Antibody Fv design against a flavodoxin-like protein

The target is the flavodoxin-like domain-containing protein of Synergistes jonesii.

Target sequence (residues cited without a prefix): MADKKTIVVYFSRTGTTEKTAKEIARLAGADICRIETVKKYPKSYLLCVAAARLEKSRGELPPLAGELPDLSGYQRVVAGFPVWWFSCPAALLSFFSNYDLDGKEILPFCRHGGGGPGKSRDVLEKACRGAEVRAVFDANKADEEELRRWLAQ

Starting Fv (heavy H: and light L:, each numbered sequentially): VH: QVQLVQSGAEVKKPGASVKVSCKASGYKFKQGLMHWVRQAPGQGLEWMGYIHFNAGYKKYAQNFQDRVTMTRDTSISTAYMELSRLRSDDTAVYYCARFIVIAENRRRTYWGQGTTVTVSS VL: DIVMSQSPSSLSASVGDRVTITCKSSQSLNSGGYDDERLAWYQQKPGKSPKLLIYWASNLNSGVPDRFSGSGSGTDFTLTISSLQPEDFATYYCQQDDDSTTFGQGTKLEIK

All structures are models, and all binding effects are predicted from them rather than measured.

The first candidate combines H:Y27P, H:L33I and H:E104L. Originally H:Y27 hydrogen-bonds to E67, H:L33 rests on V38, and H:E104 sits near the similarly charged D31. Computed binding goes down sharply, so the starting design remains the baseline. No reliable pose emerges to show which mutation is responsible.

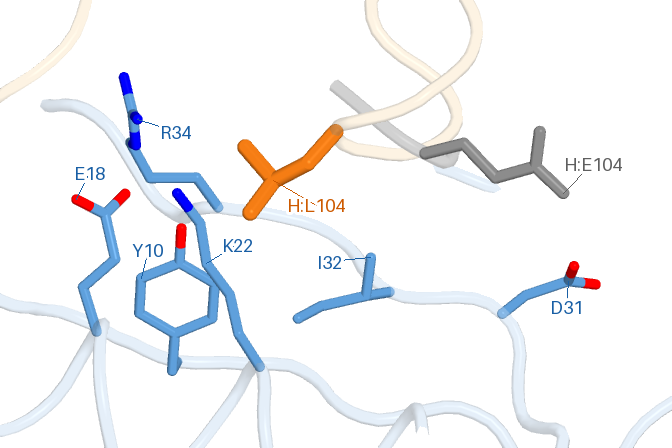
H:E104L near target D31, I32 and R34, with the old side chain gray, the new one orange and target residues blue. Here and below, any dashes link polar atoms that lie close in one sampled model; the description keeps to bonds found in a majority of the models.

Next, H:L33W enlarges the residue against V38, while L:Y34E replaces a ring lying against S12 and R34. Again computed binding goes far down, and the complex cannot be modelled with confidence. Crowding at V38 and loss of the ring are both possible causes.

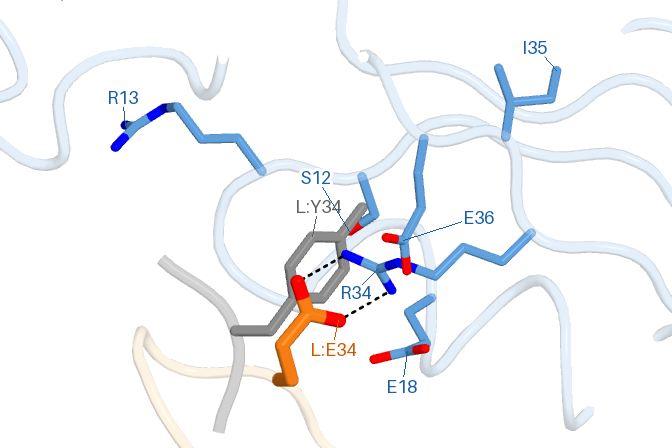
L:Y34E beside target S12, E18 and R34.

H:E104N removes the charge near D31, and its partner L:G32I replaces a glycine that only grazes the loop around K43. Computed binding goes up, and both enter the baseline. H:N104 hydrogen-bonds to D31 and the backbone of I32, while L:I32 leans on K43. Trading repulsion for hydrogen bonds along a target strand plausibly helps, though neither mutation is tested alone.

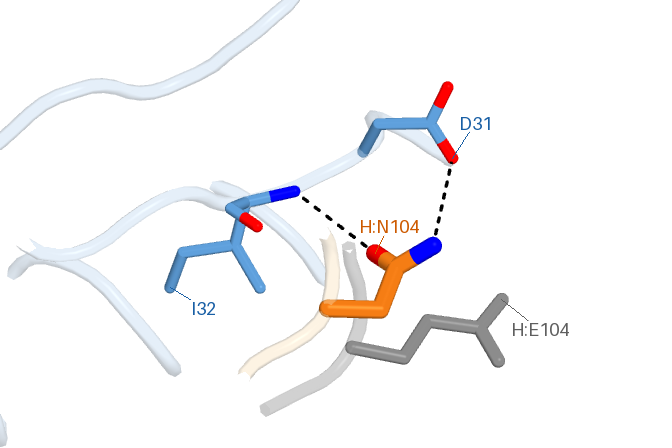
H:E104N with target D31 and I32.

H:I100K alters a CDR-H3 residue touching E67, and L:Y34Q replaces the tyrosine, which now contacts Y10, E18, R34 and the I35 backbone. The pair sends computed binding down. Of those partners the glutamine keeps only R34, and the lysine lands near K40, so lost packing and repulsion may both contribute.

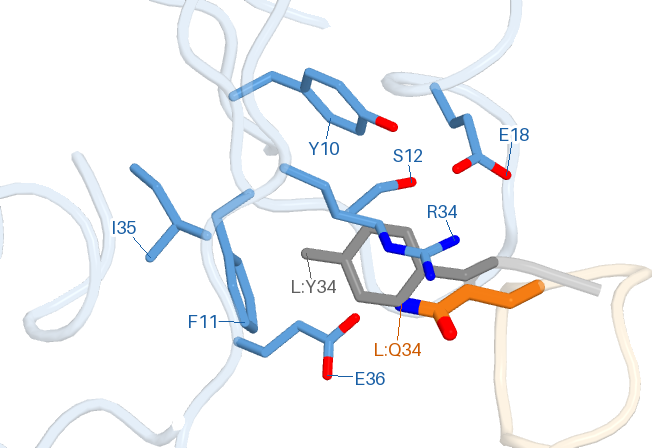
L:Y34Q among target Y10, E18, R34 and I35.

Another candidate joins L:Y34F with H:V101K and H:N105P, where the valine touches R34 and the asparagine lies loosely beside I32. Computed binding goes down steeply. The phenylalanine stays well packed and the lysine meets A65, but the proline contacts D31 while H:N104 loses its hold there. Disturbance of CDR-H3 seems the likelier cause.

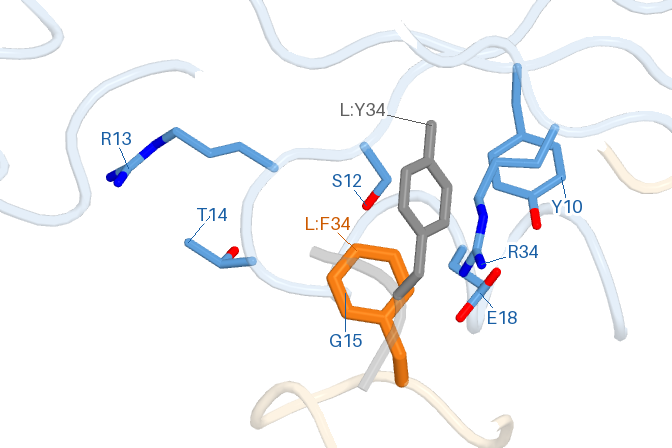
L:Y34F with target S12, R13, T14, G15, E18 and R34.

H:N105E puts an acid at that loose position beside I32, and L:Y34W enlarges the ring against Y10, E18 and R34. Computed binding goes down by a wide margin. With no dependable pose, contacts cannot explain the result.

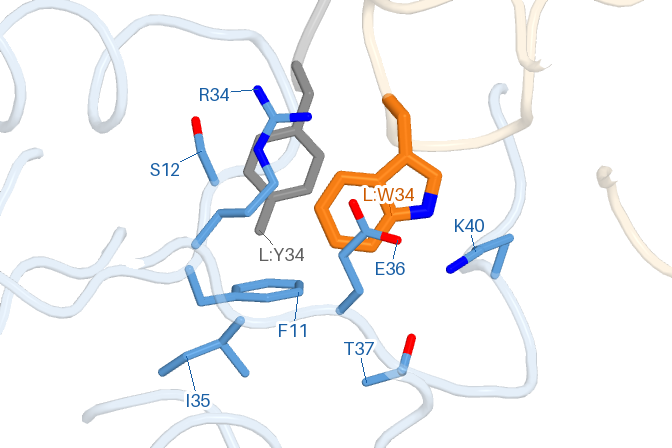
L:Y34W laid onto the earlier design's pose, near target S12, R34 and E36.

H:Y110L changes a residue that skims E67, while L:D36G removes a salt-bridge partner of R34. Here computed binding goes far down. Neither replacement keeps a stable target contact, and H:N104 loses a bond to I32. The missing salt bridge is the obvious suspect, although H:Y110 could also support its loop.

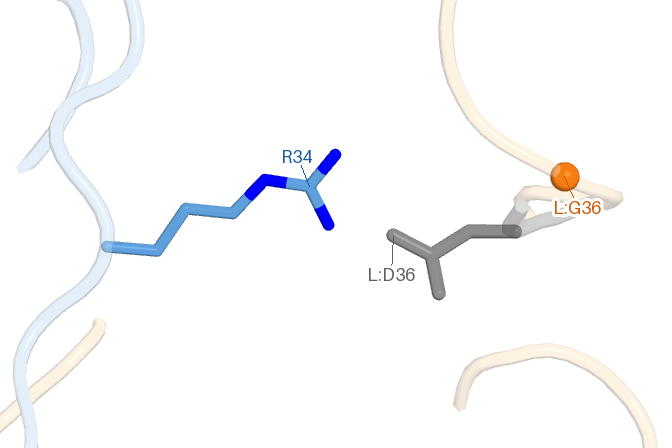
L:D36G with target R34.

L:Y34F is then paired with L:D98E, removing the hydroxyl from the ring beside Y10 and R34 and lengthening an acid that hardly reaches K40. Computed binding holds about level, and neither is kept. The phenylalanine still meets Y10, E18 and R34, and the glutamate stays peripheral. The tyrosine's hydrogen bond to I35 therefore looks dispensable.

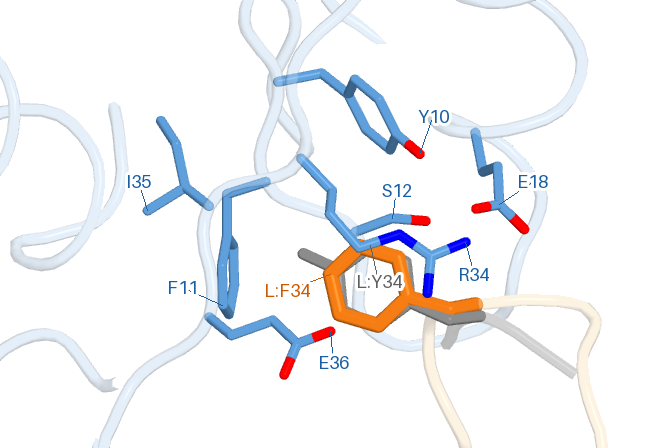
L:Y34F among target Y10, S12, E18, R34 and E36.

In CDR-L1, L:G33R replaces a glycine whose backbone bonds to S12, R13 and G15, and L:Y34Q removes the neighboring ring from Y10 and R34. Computed binding goes down. The arginine only brushes R13 and K40, and the glutamine has no lasting contact. A side chain at L:33 may prevent the close approach those backbone bonds need.

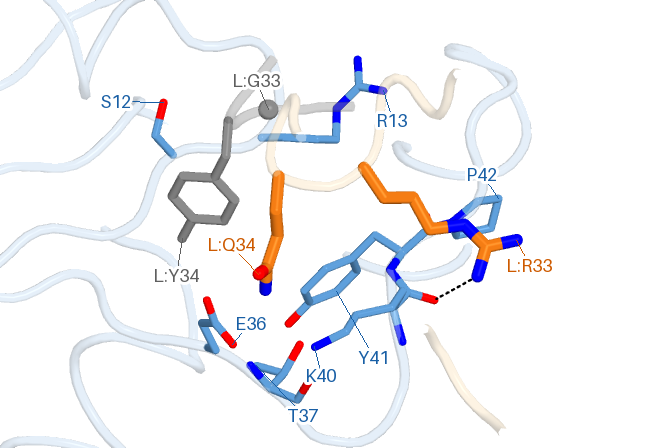
L:G33R and L:Y34Q near target S12, R13 and K40, with the old binder laid onto the new pose.

H:A103L and H:N105L change two residues in marginal contact with I32, while L:Y34D replaces the ring against Y10, E18 and R34. Computed binding is essentially unchanged, and the baseline stands. The leucines reach D31 and I32, respectively. The aspartate forms a salt bridge with R34 but lies near E18, so gains and losses may cancel.

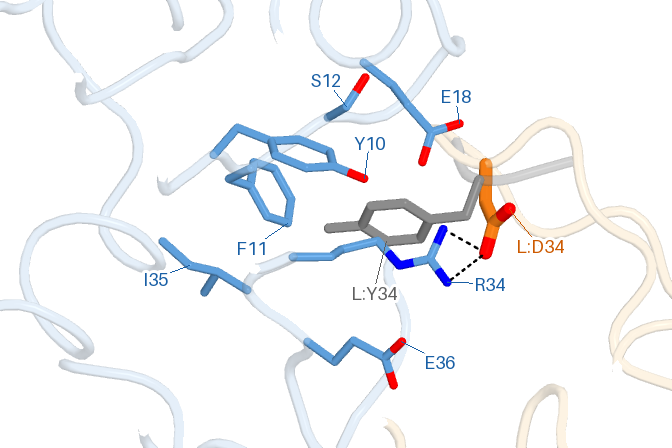
L:Y34D with target Y10, E18 and R34.

The following candidate makes only H:A103L and H:N105L, at the same lightly engaged positions beside I32. Computed binding goes up, and this becomes the baseline. H:L103 covers D31 and C33, and H:L105 covers I32 and R34, probably burying more of the strand around H:N104. The comparison also isolates L:Y34D as costly: its salt bridge apparently cannot replace the ring's packing.

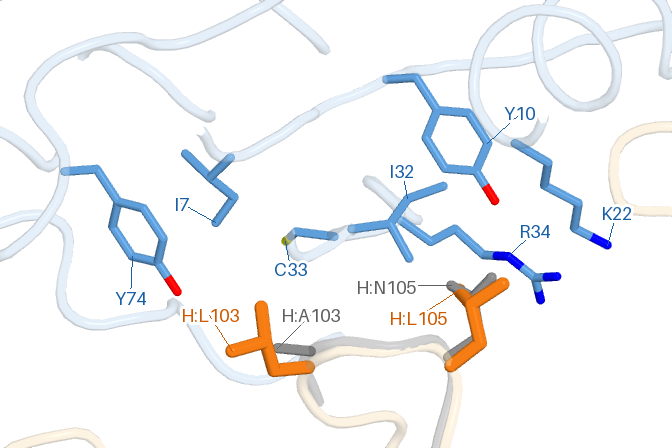
H:A103L and H:N105L along target I32, C33 and R34.

H:L103W enlarges the leucine on D31 and C33, and L:D36Q neutralizes the acid that pairs with R34 near E18. Computed binding goes down heavily. The tryptophan keeps those partners and adds P69, but the glutamine disengages, and L:G33 and L:Y34 lose contacts. As with L:D36G, this suggests that the salt bridge anchors CDR-L1, though the tryptophan's bulk may share the blame.

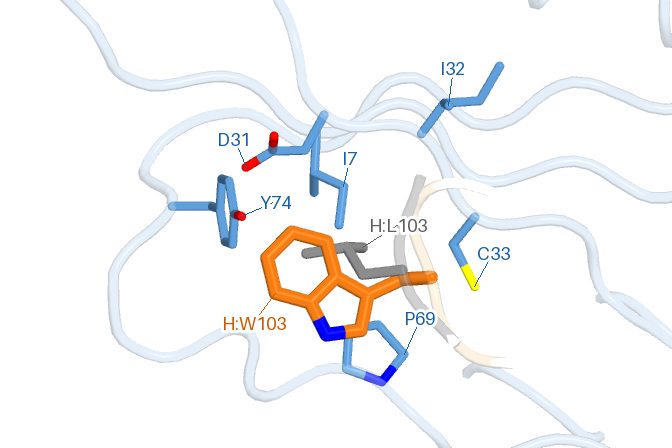
H:L103W near target D31, C33 and P69.

H:N104W, L:I32W and L:R38N together replace the asparagine bonded to D31 and I32, the isoleucine on K43, and the arginine paired with E36. They take computed binding far down. No trustworthy pose results, so lost polar contacts cannot be separated from added bulk.

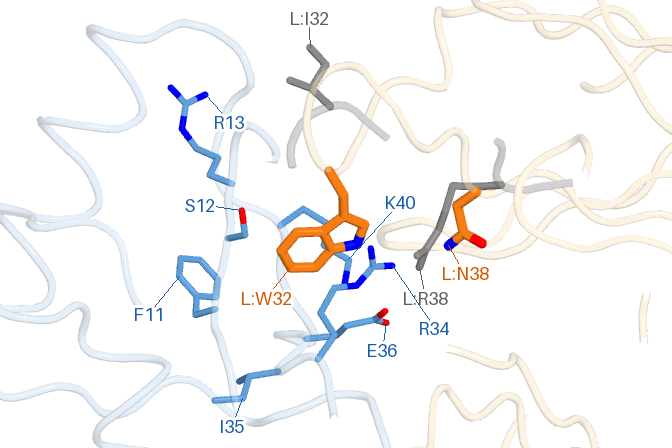
L:I32W and L:R38N near target R13, R34, E36 and K40.

H:L33V shortens the side chain on V38, and H:L105N reverts the leucine on I32 and R34. Computed binding stays about the same, as the baseline is retained. The valine still reaches V38, and while the asparagine makes little contact, H:V101 regains its packing against R34. This hints that H:L103 is the more useful of the two added leucines.

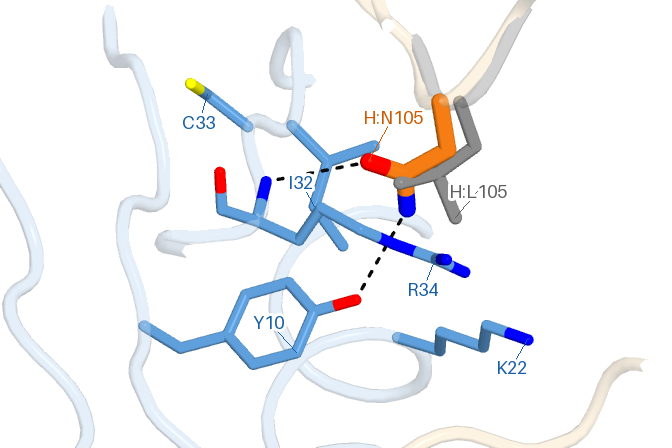
H:L105N beside target Y10, I32 and R34.

H:I102T changes a residue against E67, H:R107Y changes one with no stable contact, and L:I32G takes the side chain off K43. Computed binding goes up, and all three join the baseline. The threonine still meets E67, the tyrosine stays unengaged, and the restored glycine makes only glancing contact. Elsewhere H:I100 gains G66, H:V101 gains E36, and L:N30 bonds to K43. The loops may settle more favorably, but no single mutation can be credited.

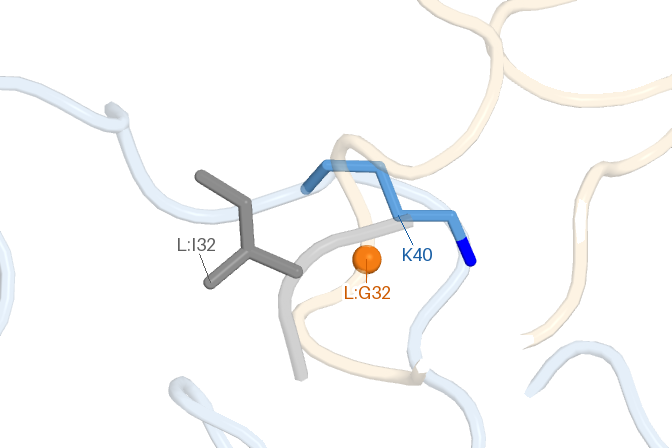
L:I32G near target K40, with the old binder laid onto the new pose.

H:L103G strips the side chain from D31 and C33, alongside L:S31Q at a position just reaching K40, Y41 and K43. Computed binding goes down. The glycine loses both the packing and a backbone bond to E67, while the glutamine remains marginal, which again points to the leucine's value.

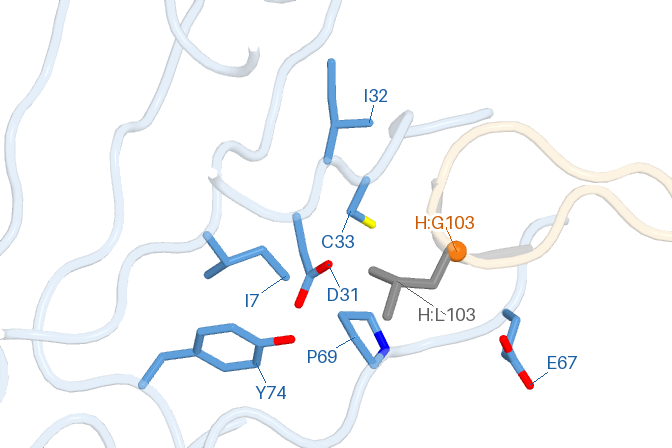
H:L103G with target D31, C33 and E67.

H:K30L replaces a lysine that grazes L68, and L:E37D shortens an acid with no steady partner on the target. Computed binding hardly moves, and neither is adopted. Neither new residue engages the target. A new salt bridge from H:K28 to D70 may offset hydrogen bonds lost at N98 and L64.

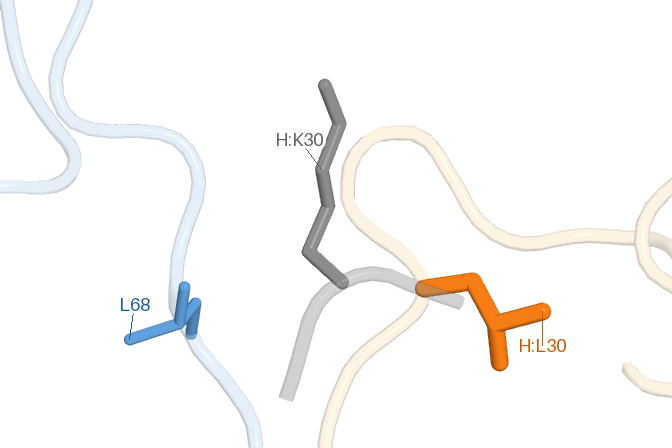
H:K30L near target L68.

The best design carries H:I102T, H:A103L, H:E104N, H:N105L and H:R107Y, all in CDR-H3, with the light chain back at its starting sequence. Its computed binding is far above that of the start, and its interface is confidently modelled.

Final Fv: VH: QVQLVQSGAEVKKPGASVKVSCKASGYKFKQGLMHWVRQAPGQGLEWMGYIHFNAGYKKYAQNFQDRVTMTRDTSISTAYMELSRLRSDDTAVYYCARFIVTLNLRYRTYWGQGTTVTVSS VL: DIVMSQSPSSLSASVGDRVTITCKSSQSLNSGGYDDERLAWYQQKPGKSPKLLIYWASNLNSGVPDRFSGSGSGTDFTLTISSLQPEDFATYYCQQDDDSTTFGQGTKLEIK

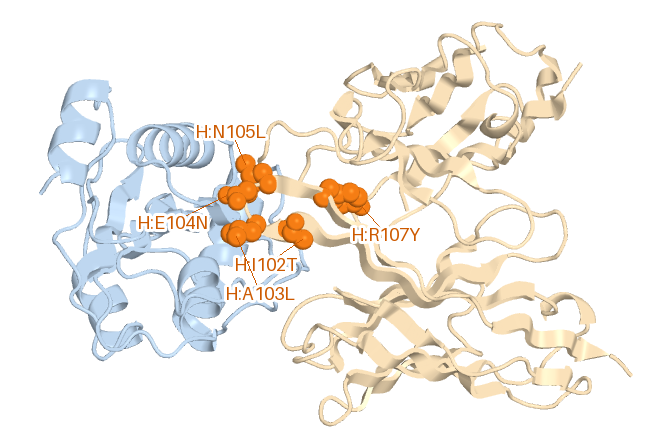
The final complex, with the target pale blue, the binder pale orange and side chains that differ from the start as orange spheres.

The predictions favor a CDR-H3 that follows the target strand from D31 to R34, with a small, neutral hydrogen-bonding residue at H:104 and leucine at H:103. Leucine at H:105 appears less important. H:100 through H:103 also hold E67, while H:Q31, H:G32 and H:H52 bond to the L64 backbone and a modest aliphatic residue at H:33 covers V38.

On the light chain, they favor glycine at L:33, tyrosine or phenylalanine at L:34, and the salt bridges from L:D36 to R34 and from L:R38 to E36. They argue against acids or amides in place of the L:34 ring, lysine at H:100 or H:101, and proline or glutamate at H:105. Every candidate that adds a tryptophan also loses heavily in predicted binding. Apart from the cost of L:Y34D, these cautions rest on combined mutations and remain inferences.